# A minibinder for the basic, partly hydrophobic face of a YggU family protein

The binder covers a stretch of strands and an adjoining N-terminal loop on a YggU family protein from Blumeria, possibly one domain of the full protein. Arginine and lysine side chains lie among hydrophobic ones on this surface. All structures and outcomes here are computer predictions, and real binding may differ.

Target sequence: MFTTPYRKISAIKYIGNRILLQCQIKTGVAMVRSGIISVSDDQVKIGVIAQPRDSEANSEVCRVLSELFKCPMSDVEIVRGHKSRVKRLAIMQIGVKWGDNVEKITTEIRNKLEQAVNK

Starting binder, 74 residues: QSSLERAFDSLAERFRRKFPGVPLEFSIIEEEPDEVSIEVIVNKGSSAELYIADIYKNKKGEFVPVKDKFIKQI

The two are predicted to dock like this:
Amino acid sequence: MFTTPYRKISAIKYIGNRILLQCQIKTGVAMVRSGIISVSDDQVKIGVIAQPRDSEANSEVCRVLSELFKCPMSDVEIVRGHKSRVKRLAIMQIGVKWGDNVEKITTEIRNKLEQAVNK
Amino acid sequence: QSSLERAFDSLAERFRRKFPGVPLEFSIIEEEPDEVSIEVIVNKGSSAELYIADIYKNKKGEFVPVKDKFIKQI
């Protein structure tokens, strides 16, 4: 047990003009199931067409998020987890106005992700 | 206290010293057998600094205090 407190990771965090997402990637899905599968408290599940161990999986994840948040691919970075199905993503939002209330912004981001789930 | 816990506590103390009185958040964002990645958020209020610190094992299989070269601001 750590003596210094640490926080349980949240699926969504907005800070420093960045959207931070904790993602779990499901590979090998059909095209109609690609995209945002679900959003929970600690992860965003994303389906990609690429097969397991296919180098295109990372690019496909970034493309899904780039299209959803309407930003260039270069603004989406896999910070960690390049070889893992659990990935930390950072999405630069420079020039995008989300408002000043971080709690409200986080809710709006969650709503955007949830609306992208095909339900 | 495990070697990972000591390495993490060492990292946290370094950030507390560098940013006295500033709210800090530490999260494990990746955990592998020989590598643990820590996200550090330095919350300055209207702005924030975001760092990733990678904690590695030495040749004896013990996690060691993070070296500066493995702490990157993003």

At the outset, the binder's first helix and first strand meet the target's loop around Thr4, Tyr6 and Arg7, while later strands cover target Ile15, Leu20, Val79, Arg80 and Arg88. Each step is compared with the parent sequence, the best design up to that point.

## 1. Glu39 and Ile52

Serine in place of binder Glu39, with arginine in place of Ile52, is predicted to destabilize the complex severely. In the parent, Glu39 in strand 2 forms a salt bridge with target Arg88, and Ile52 in strand 3 rests against target Val79 and Arg80. The variant has no reliable placement. Removing an acid and adding a base plausibly suits these arginines poorly, though the effects cannot be separated.

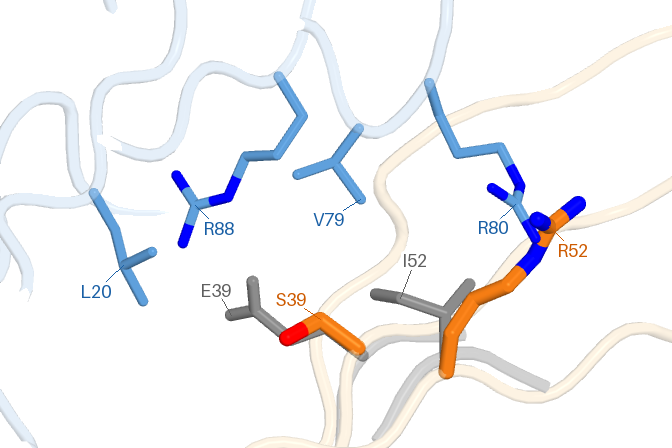
Serine in place of Glu39 and arginine in place of Ile52, overlaid on the parent's pose near Val79, Arg80 and Arg88, with old side chains gray, new ones orange and target residues blue. The close-ups each come from a single predicted structure, whose polar contacts are dashed; the text counts only contacts that most of the models share.

## 2. Phe8

Threonine in place of binder Phe8 is expected to make little difference, so the parent stays. The helix 1 phenylalanine touches target Phe2, Thr4 and Tyr6. Threonine keeps only Tyr6, adding a backbone hydrogen bond to it. Binder Phe26 and Ile38 also settle against Tyr6, perhaps compensating for the smaller side chain.

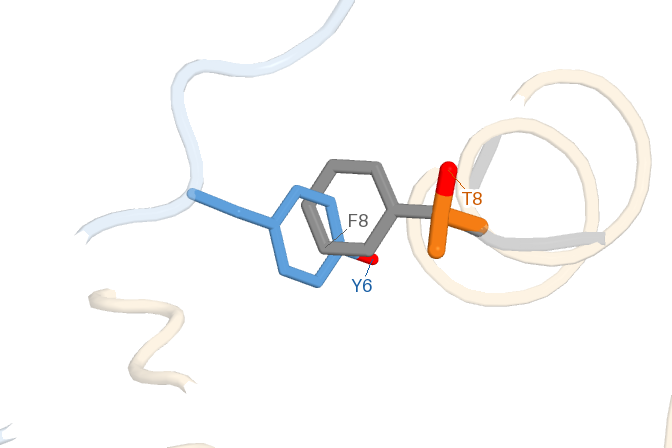
Threonine in place of Phe8 beside target Tyr6, with the old binder overlaid on the new pose.

## 3. Glu30 and Glu32

With aspartate in place of binder Glu30 and tryptophan in place of Glu32, the design is less likely to bind, by the model, and is set aside. These strand 1 glutamates only graze the target, Glu30 at Arg80 and Gly81, and Glu32 at Ser84. Such light contacts do not explain why the variant lacks a dependable pose.

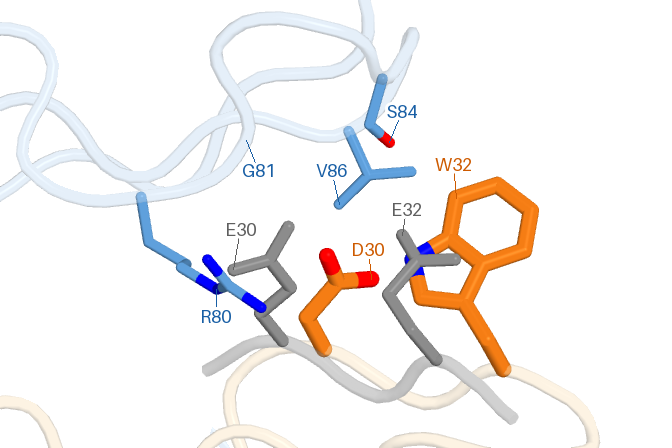
Aspartate in place of Glu30 and tryptophan in place of Glu32, near target Arg80, Gly81 and Ser84.

## 4. Glu39

Tyrosine in place of binder Glu39 is computed to be highly unfavorable and is dropped. A bulky, neutral ring cannot reproduce the salt bridge to target Arg88, and no convincing pose emerges. This replacement alone is enough to undermine the modelled complex.

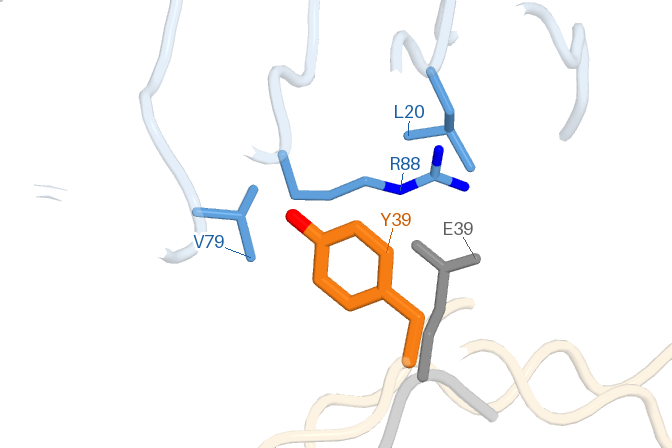
Tyrosine in place of Glu39, overlaid on the parent's pose near target Leu20, Val79 and Arg88.

## 5. Glu5

Tyrosine in place of binder Glu5 leaves predicted affinity about level and is not kept. Neither residue makes a lasting target contact from this helix 1 position. Binder Phe26 and Ile38 again move against target Tyr6, so that rearrangement is not specific to the replacement in step 2.

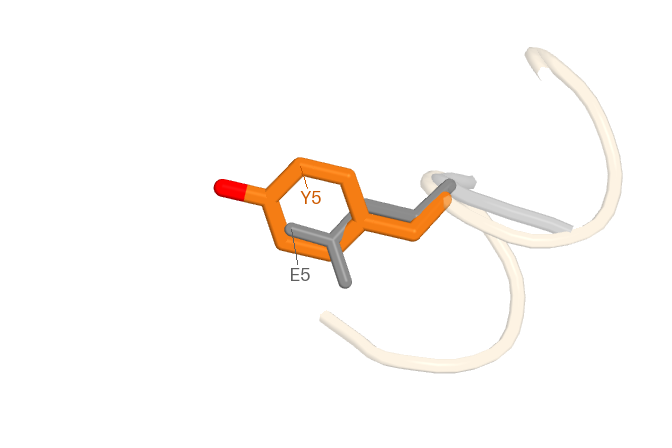
Tyrosine in place of Glu5, with the old binder overlaid on the new pose and no target residue close enough to draw.

## 6. Ser27

Aspartate in place of binder Ser27 is expected to enhance affinity. The strand 1 serine only brushes target Arg7 and Ile9, whereas aspartate lies against Ile9 and forms a salt bridge with target Lys13. Charge pairing is the likely benefit, since the accompanying contacts with target Tyr6 also appear in steps that bring no gain. This becomes the parent sequence.

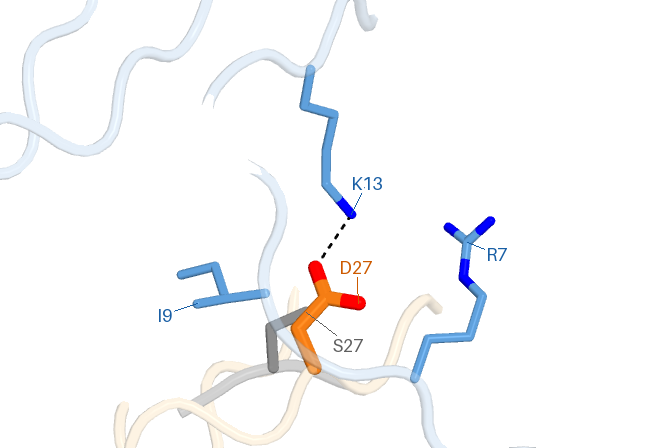
Aspartate in place of Ser27, with target Arg7, Ile9 and Lys13.

## 7. Asp27

Glutamate in place of binder Asp27 is computed to be roughly neutral. The longer acid retains the contacts with target Ile9 and Lys13 and also reaches Arg88. That extra salt bridge brings no evident advantage, and aspartate stays.

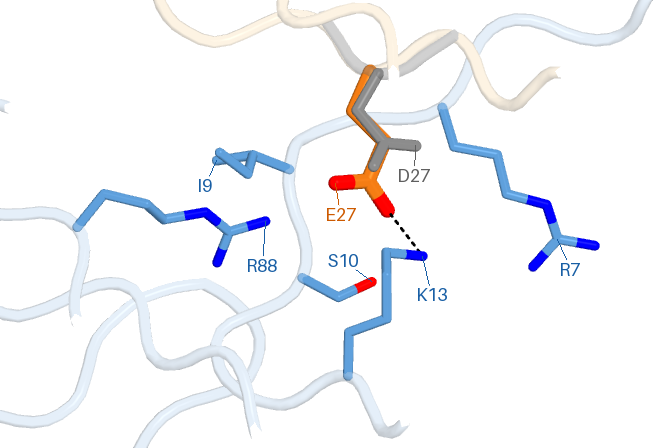
Glutamate in place of Asp27, with target Ile9, Lys13 and Arg88.

## 8. Ile74

Lysine in place of binder Ile74 is expected to hurt and is discarded. The C-terminal isoleucine, in strand 5, nestles against target Arg18, Leu20 and Val79. Lysine keeps the backbone hydrogen bond to Arg18, but trades that packing for contact with target Glu77 and a hydrogen bond to the backbone of target Ser74. The binder shifts, and its Ile28 loses backbone pairing with target Arg7. A hydrophobic side chain seems to seat this end better.

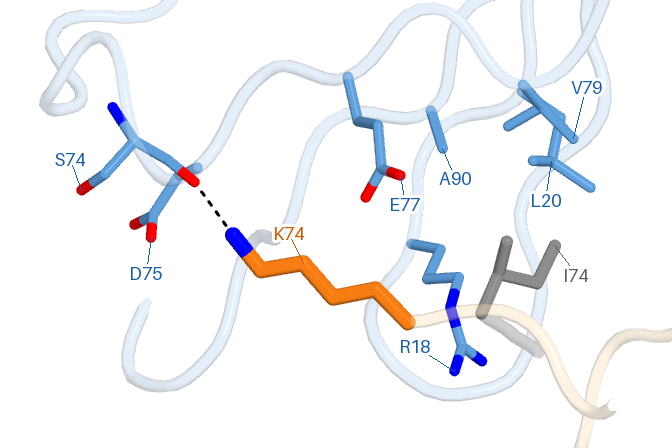
Lysine in place of Ile74, with target Arg18, Leu20, Ser74, Glu77 and Val79.

## 9. Arg16 and Tyr56

Together, lysine in place of binder Arg16 and arginine in place of Tyr56 are predicted to stabilize the complex, and both are carried forward. In helix 1, lysine preserves the hydrogen bond to target Thr4 but gives up contact with Phe2. Position 56, in strand 3, has no consistent target contact before or after. Elsewhere, binder Glu39 gains a salt bridge with target Arg80, which may contribute, but neither replacement can be credited individually.

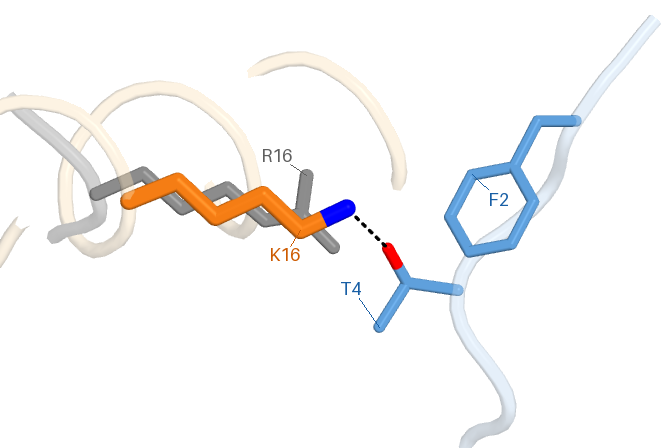
Lysine in place of Arg16, with target Phe2 and Thr4.

## 10. Phe8 and Asn43

A large drop in affinity is predicted for histidine in place of binder Phe8 combined with threonine in place of Asn43, and the parent stands. Histidine retains the packing and backbone hydrogen bond with target Tyr6. In strand 2, Asn43 leans on target Ile15, which threonine scarcely reaches. These modest differences do not account for so large a loss.

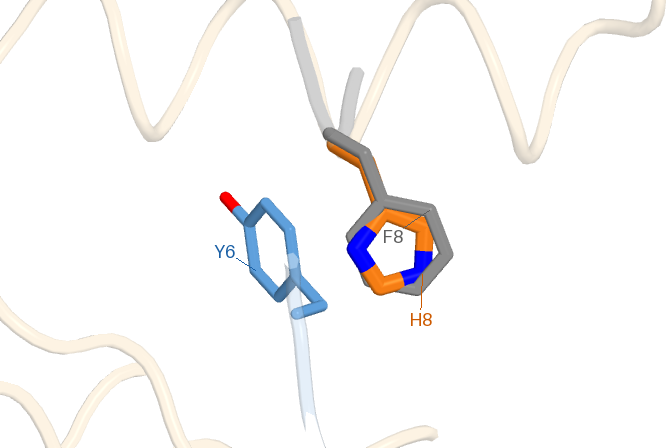
Histidine in place of Phe8, beside target Tyr6.

## 11. Ala48

Valine in place of binder Ala48 is expected to help, and it joins the parent sequence. The strand 3 alanine has no persistent target contact in the parent. Valine reaches target Arg18, and binder Leu50 gains contact with target Val79. The added methyl groups probably fill space beside the arginine, whose long carbon chain offers a surface for packing.

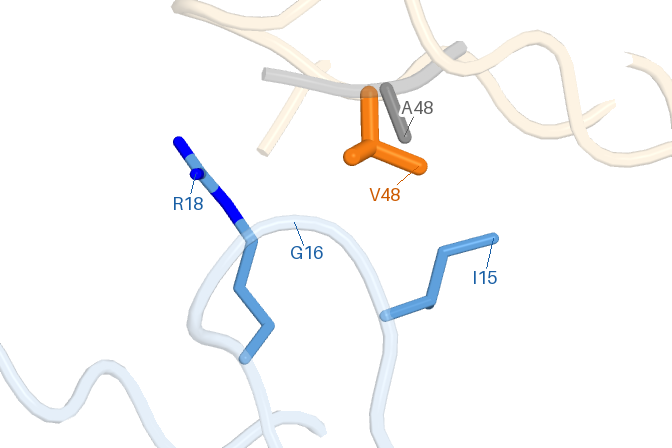
Valine in place of Ala48, with target Ile15, Gly16 and Arg18.

## 12. Asp27

Asparagine in place of binder Asp27 is expected to reduce affinity, so aspartate remains. The amide still touches target Ile9 but loses the salt bridge with Lys13, while binder Glu25 and Ile41 lose their packing on target Ile15. Because asparagine is nearly aspartate's shape, the comparison points to charge as the useful feature.

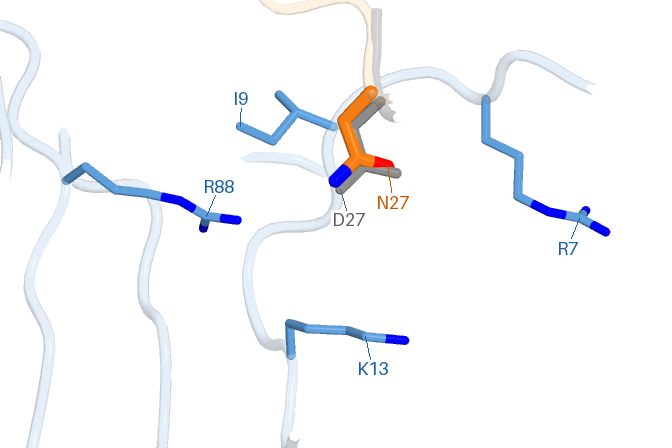
Asparagine in place of Asp27, with target Arg7, Ile9, Lys13 and Arg88.

## 13. Phe8 and Ile38

Methionine in place of binder Phe8, with glutamate in place of Ile38, makes the design far less likely to bind, by the model. Methionine still touches target Tyr6 but lacks the backbone hydrogen bond. Ile38 in strand 2 also lies against that ring, whereas glutamate makes no stable target contact. Binder Phe26 loses its backbone pairing with target Arg7. Disrupted hydrophobic packing around Tyr6 is a plausible cause, though neither replacement is isolated, and neither is kept.

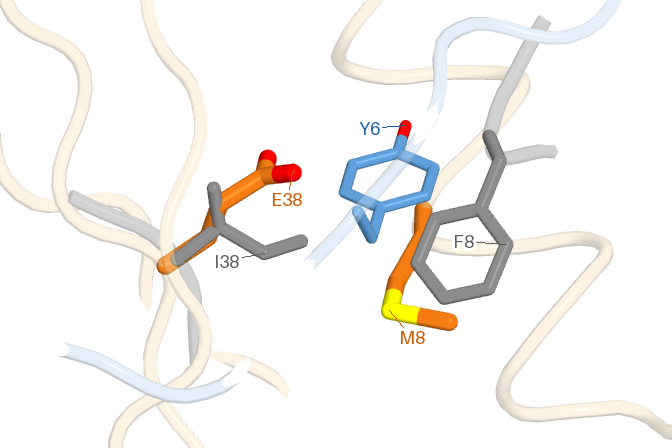
Methionine in place of Phe8 and glutamate in place of Ile38, beside target Tyr6.

## 14. Glu39

Lysine in place of binder Glu39 is predicted to destabilize the complex greatly and is rejected. Glutamate bridges target Arg80 and Arg88 in this parent. Lysine removes that attraction and probably adds repulsion, and the variant finds no trustworthy pose.

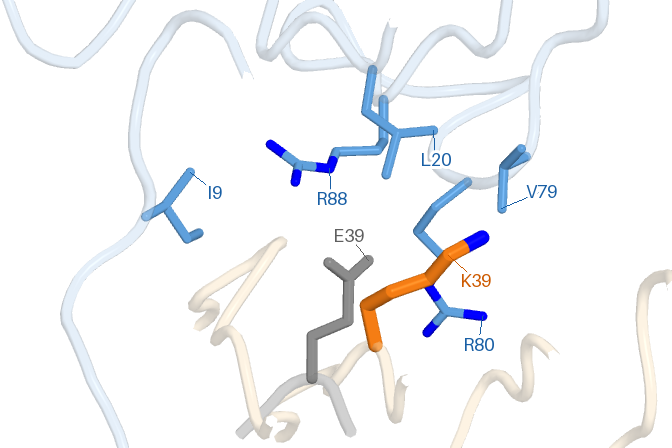
Lysine in place of Glu39, with target Leu20, Val79, Arg80 and Arg88.

## 15. Phe8 and Glu39

Methionine in place of binder Phe8, paired with asparagine in place of Glu39, is computed to be strongly unfavorable, leaving the parent unchanged. Here methionine preserves the packing and backbone hydrogen bond with target Tyr6. Asparagine forfeits the salt bridges to target Arg80 and Arg88, only skimming the latter. The lost charge is the likelier cause, although methionine may contribute.

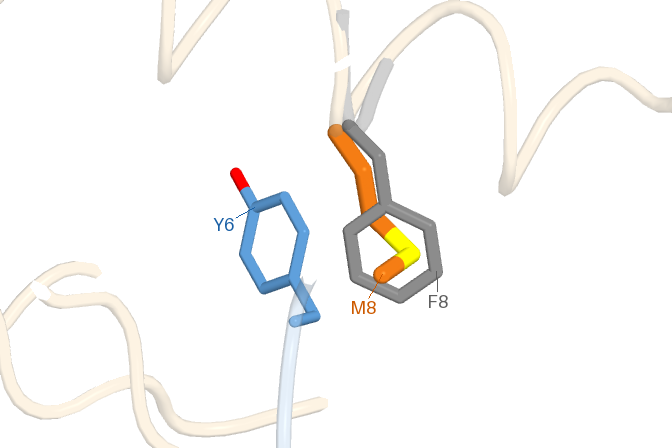
Methionine in place of Phe8, beside target Tyr6.

## 16. Ile41

Predicted affinity hardly moves with threonine in place of binder Ile41, and isoleucine is retained. The strand 2 isoleucine touches target Lys13 and Ile15, while threonine keeps only Lys13. This particular contact with Ile15 appears dispensable.

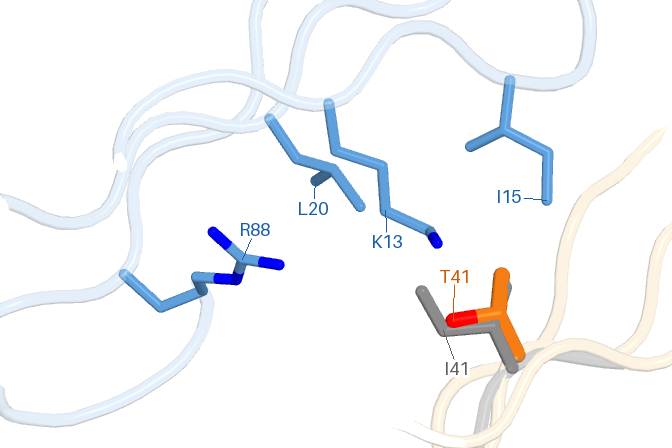
Threonine in place of Ile41, with target Lys13, Ile15 and Leu20.

## 17. Glu39

Leucine in place of binder Glu39 is expected to reduce affinity sharply and is not adopted. The salt bridges to target Arg80 and Arg88 give way to glancing contact with Leu20 and Arg88. Despite the hydrophobic target residues nearby, nonpolar bulk apparently cannot substitute for the acid.

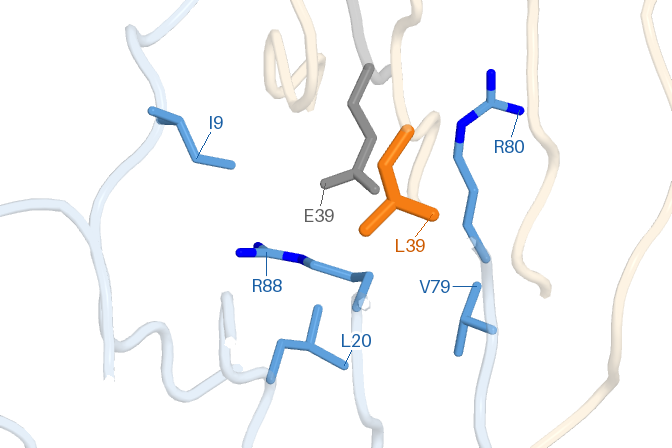
Leucine in place of Glu39, with target Leu20, Val79, Arg80 and Arg88.

## 18. Gln1 and Ile71

Tyrosine in place of binder Gln1, along with tryptophan in place of Ile71, is expected to hurt, so the parent holds. The N-terminal glutamine has no regular target contact, while tyrosine meets target Met1. In strand 5, Ile71 just grazes target Val79 and Arg80, whereas tryptophan lies against Arg80 and hydrogen bonds to the Val79 backbone. The added contacts leave the decline unexplained.

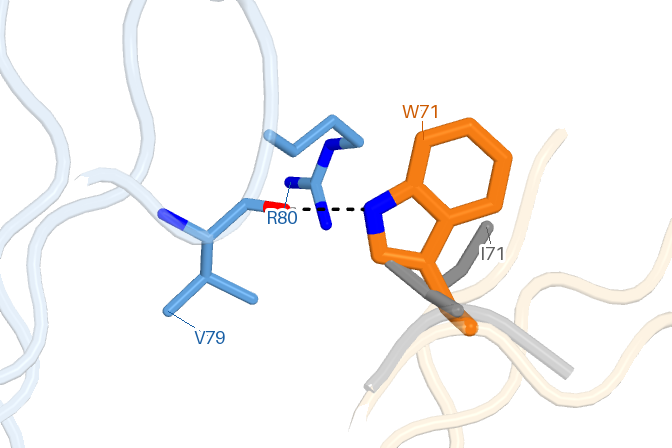
Tryptophan in place of Ile71, with target Val79 and Arg80.

## The resulting design

The best design comes from step 11 and carries lysine in place of Arg16, aspartate in place of Ser27, valine in place of Ala48 and arginine in place of Tyr56. It is far more likely to bind than the starting design, by the model, and its interface is predicted with confidence.

Final sequence: QSSLERAFDSLAERFKRKFPGVPLEFDIIEEEPDEVSIEVIVNKGSSVELYIADIRKNKKGEFVPVKDKFIKQI

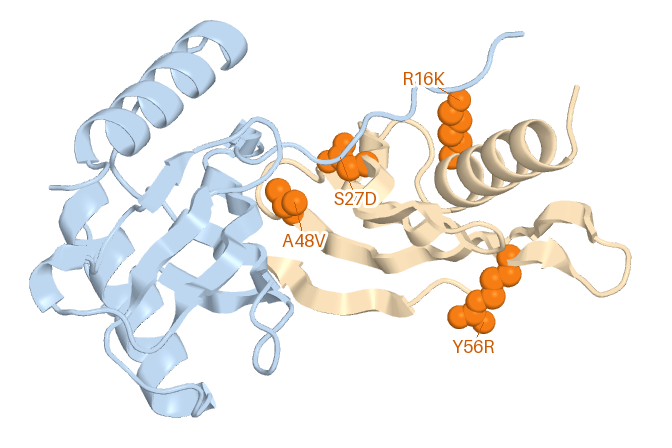
The whole final complex, with the target pale blue, the binder pale orange and side chains that differ from the start as orange spheres.

## What this target wants

The predictions favor acids facing the target's basic residues. The clearest case is binder Glu39, opposite target Arg80 and Arg88: every variant without it fares far worse. Binder position 27 takes either aspartate or glutamate to pair with target Lys13.

Around these charges, the predictions favor hydrophobic packing, with binder Val48 against target Arg18 and binder Ile74 beside target Arg18, Ala90 and Met92. At the target's loop, binder Phe8, Phe26, Ile28 and Ile38 surround Tyr6, and the backbone of strand 1 pairs with target Arg7 and Ile9. That arrangement seems worth preserving, although threonine is tolerated at binder position 8 in the starting design, as it later is at 41.

The modelled results argue against neutral or positive residues at binder position 39, a neutral residue at 27 and lysine at 74. They also caution against placing an acid beside target Tyr6, or adding large aromatic side chains at the margins simply to gain contact, though these were tried only in combination with other replacements.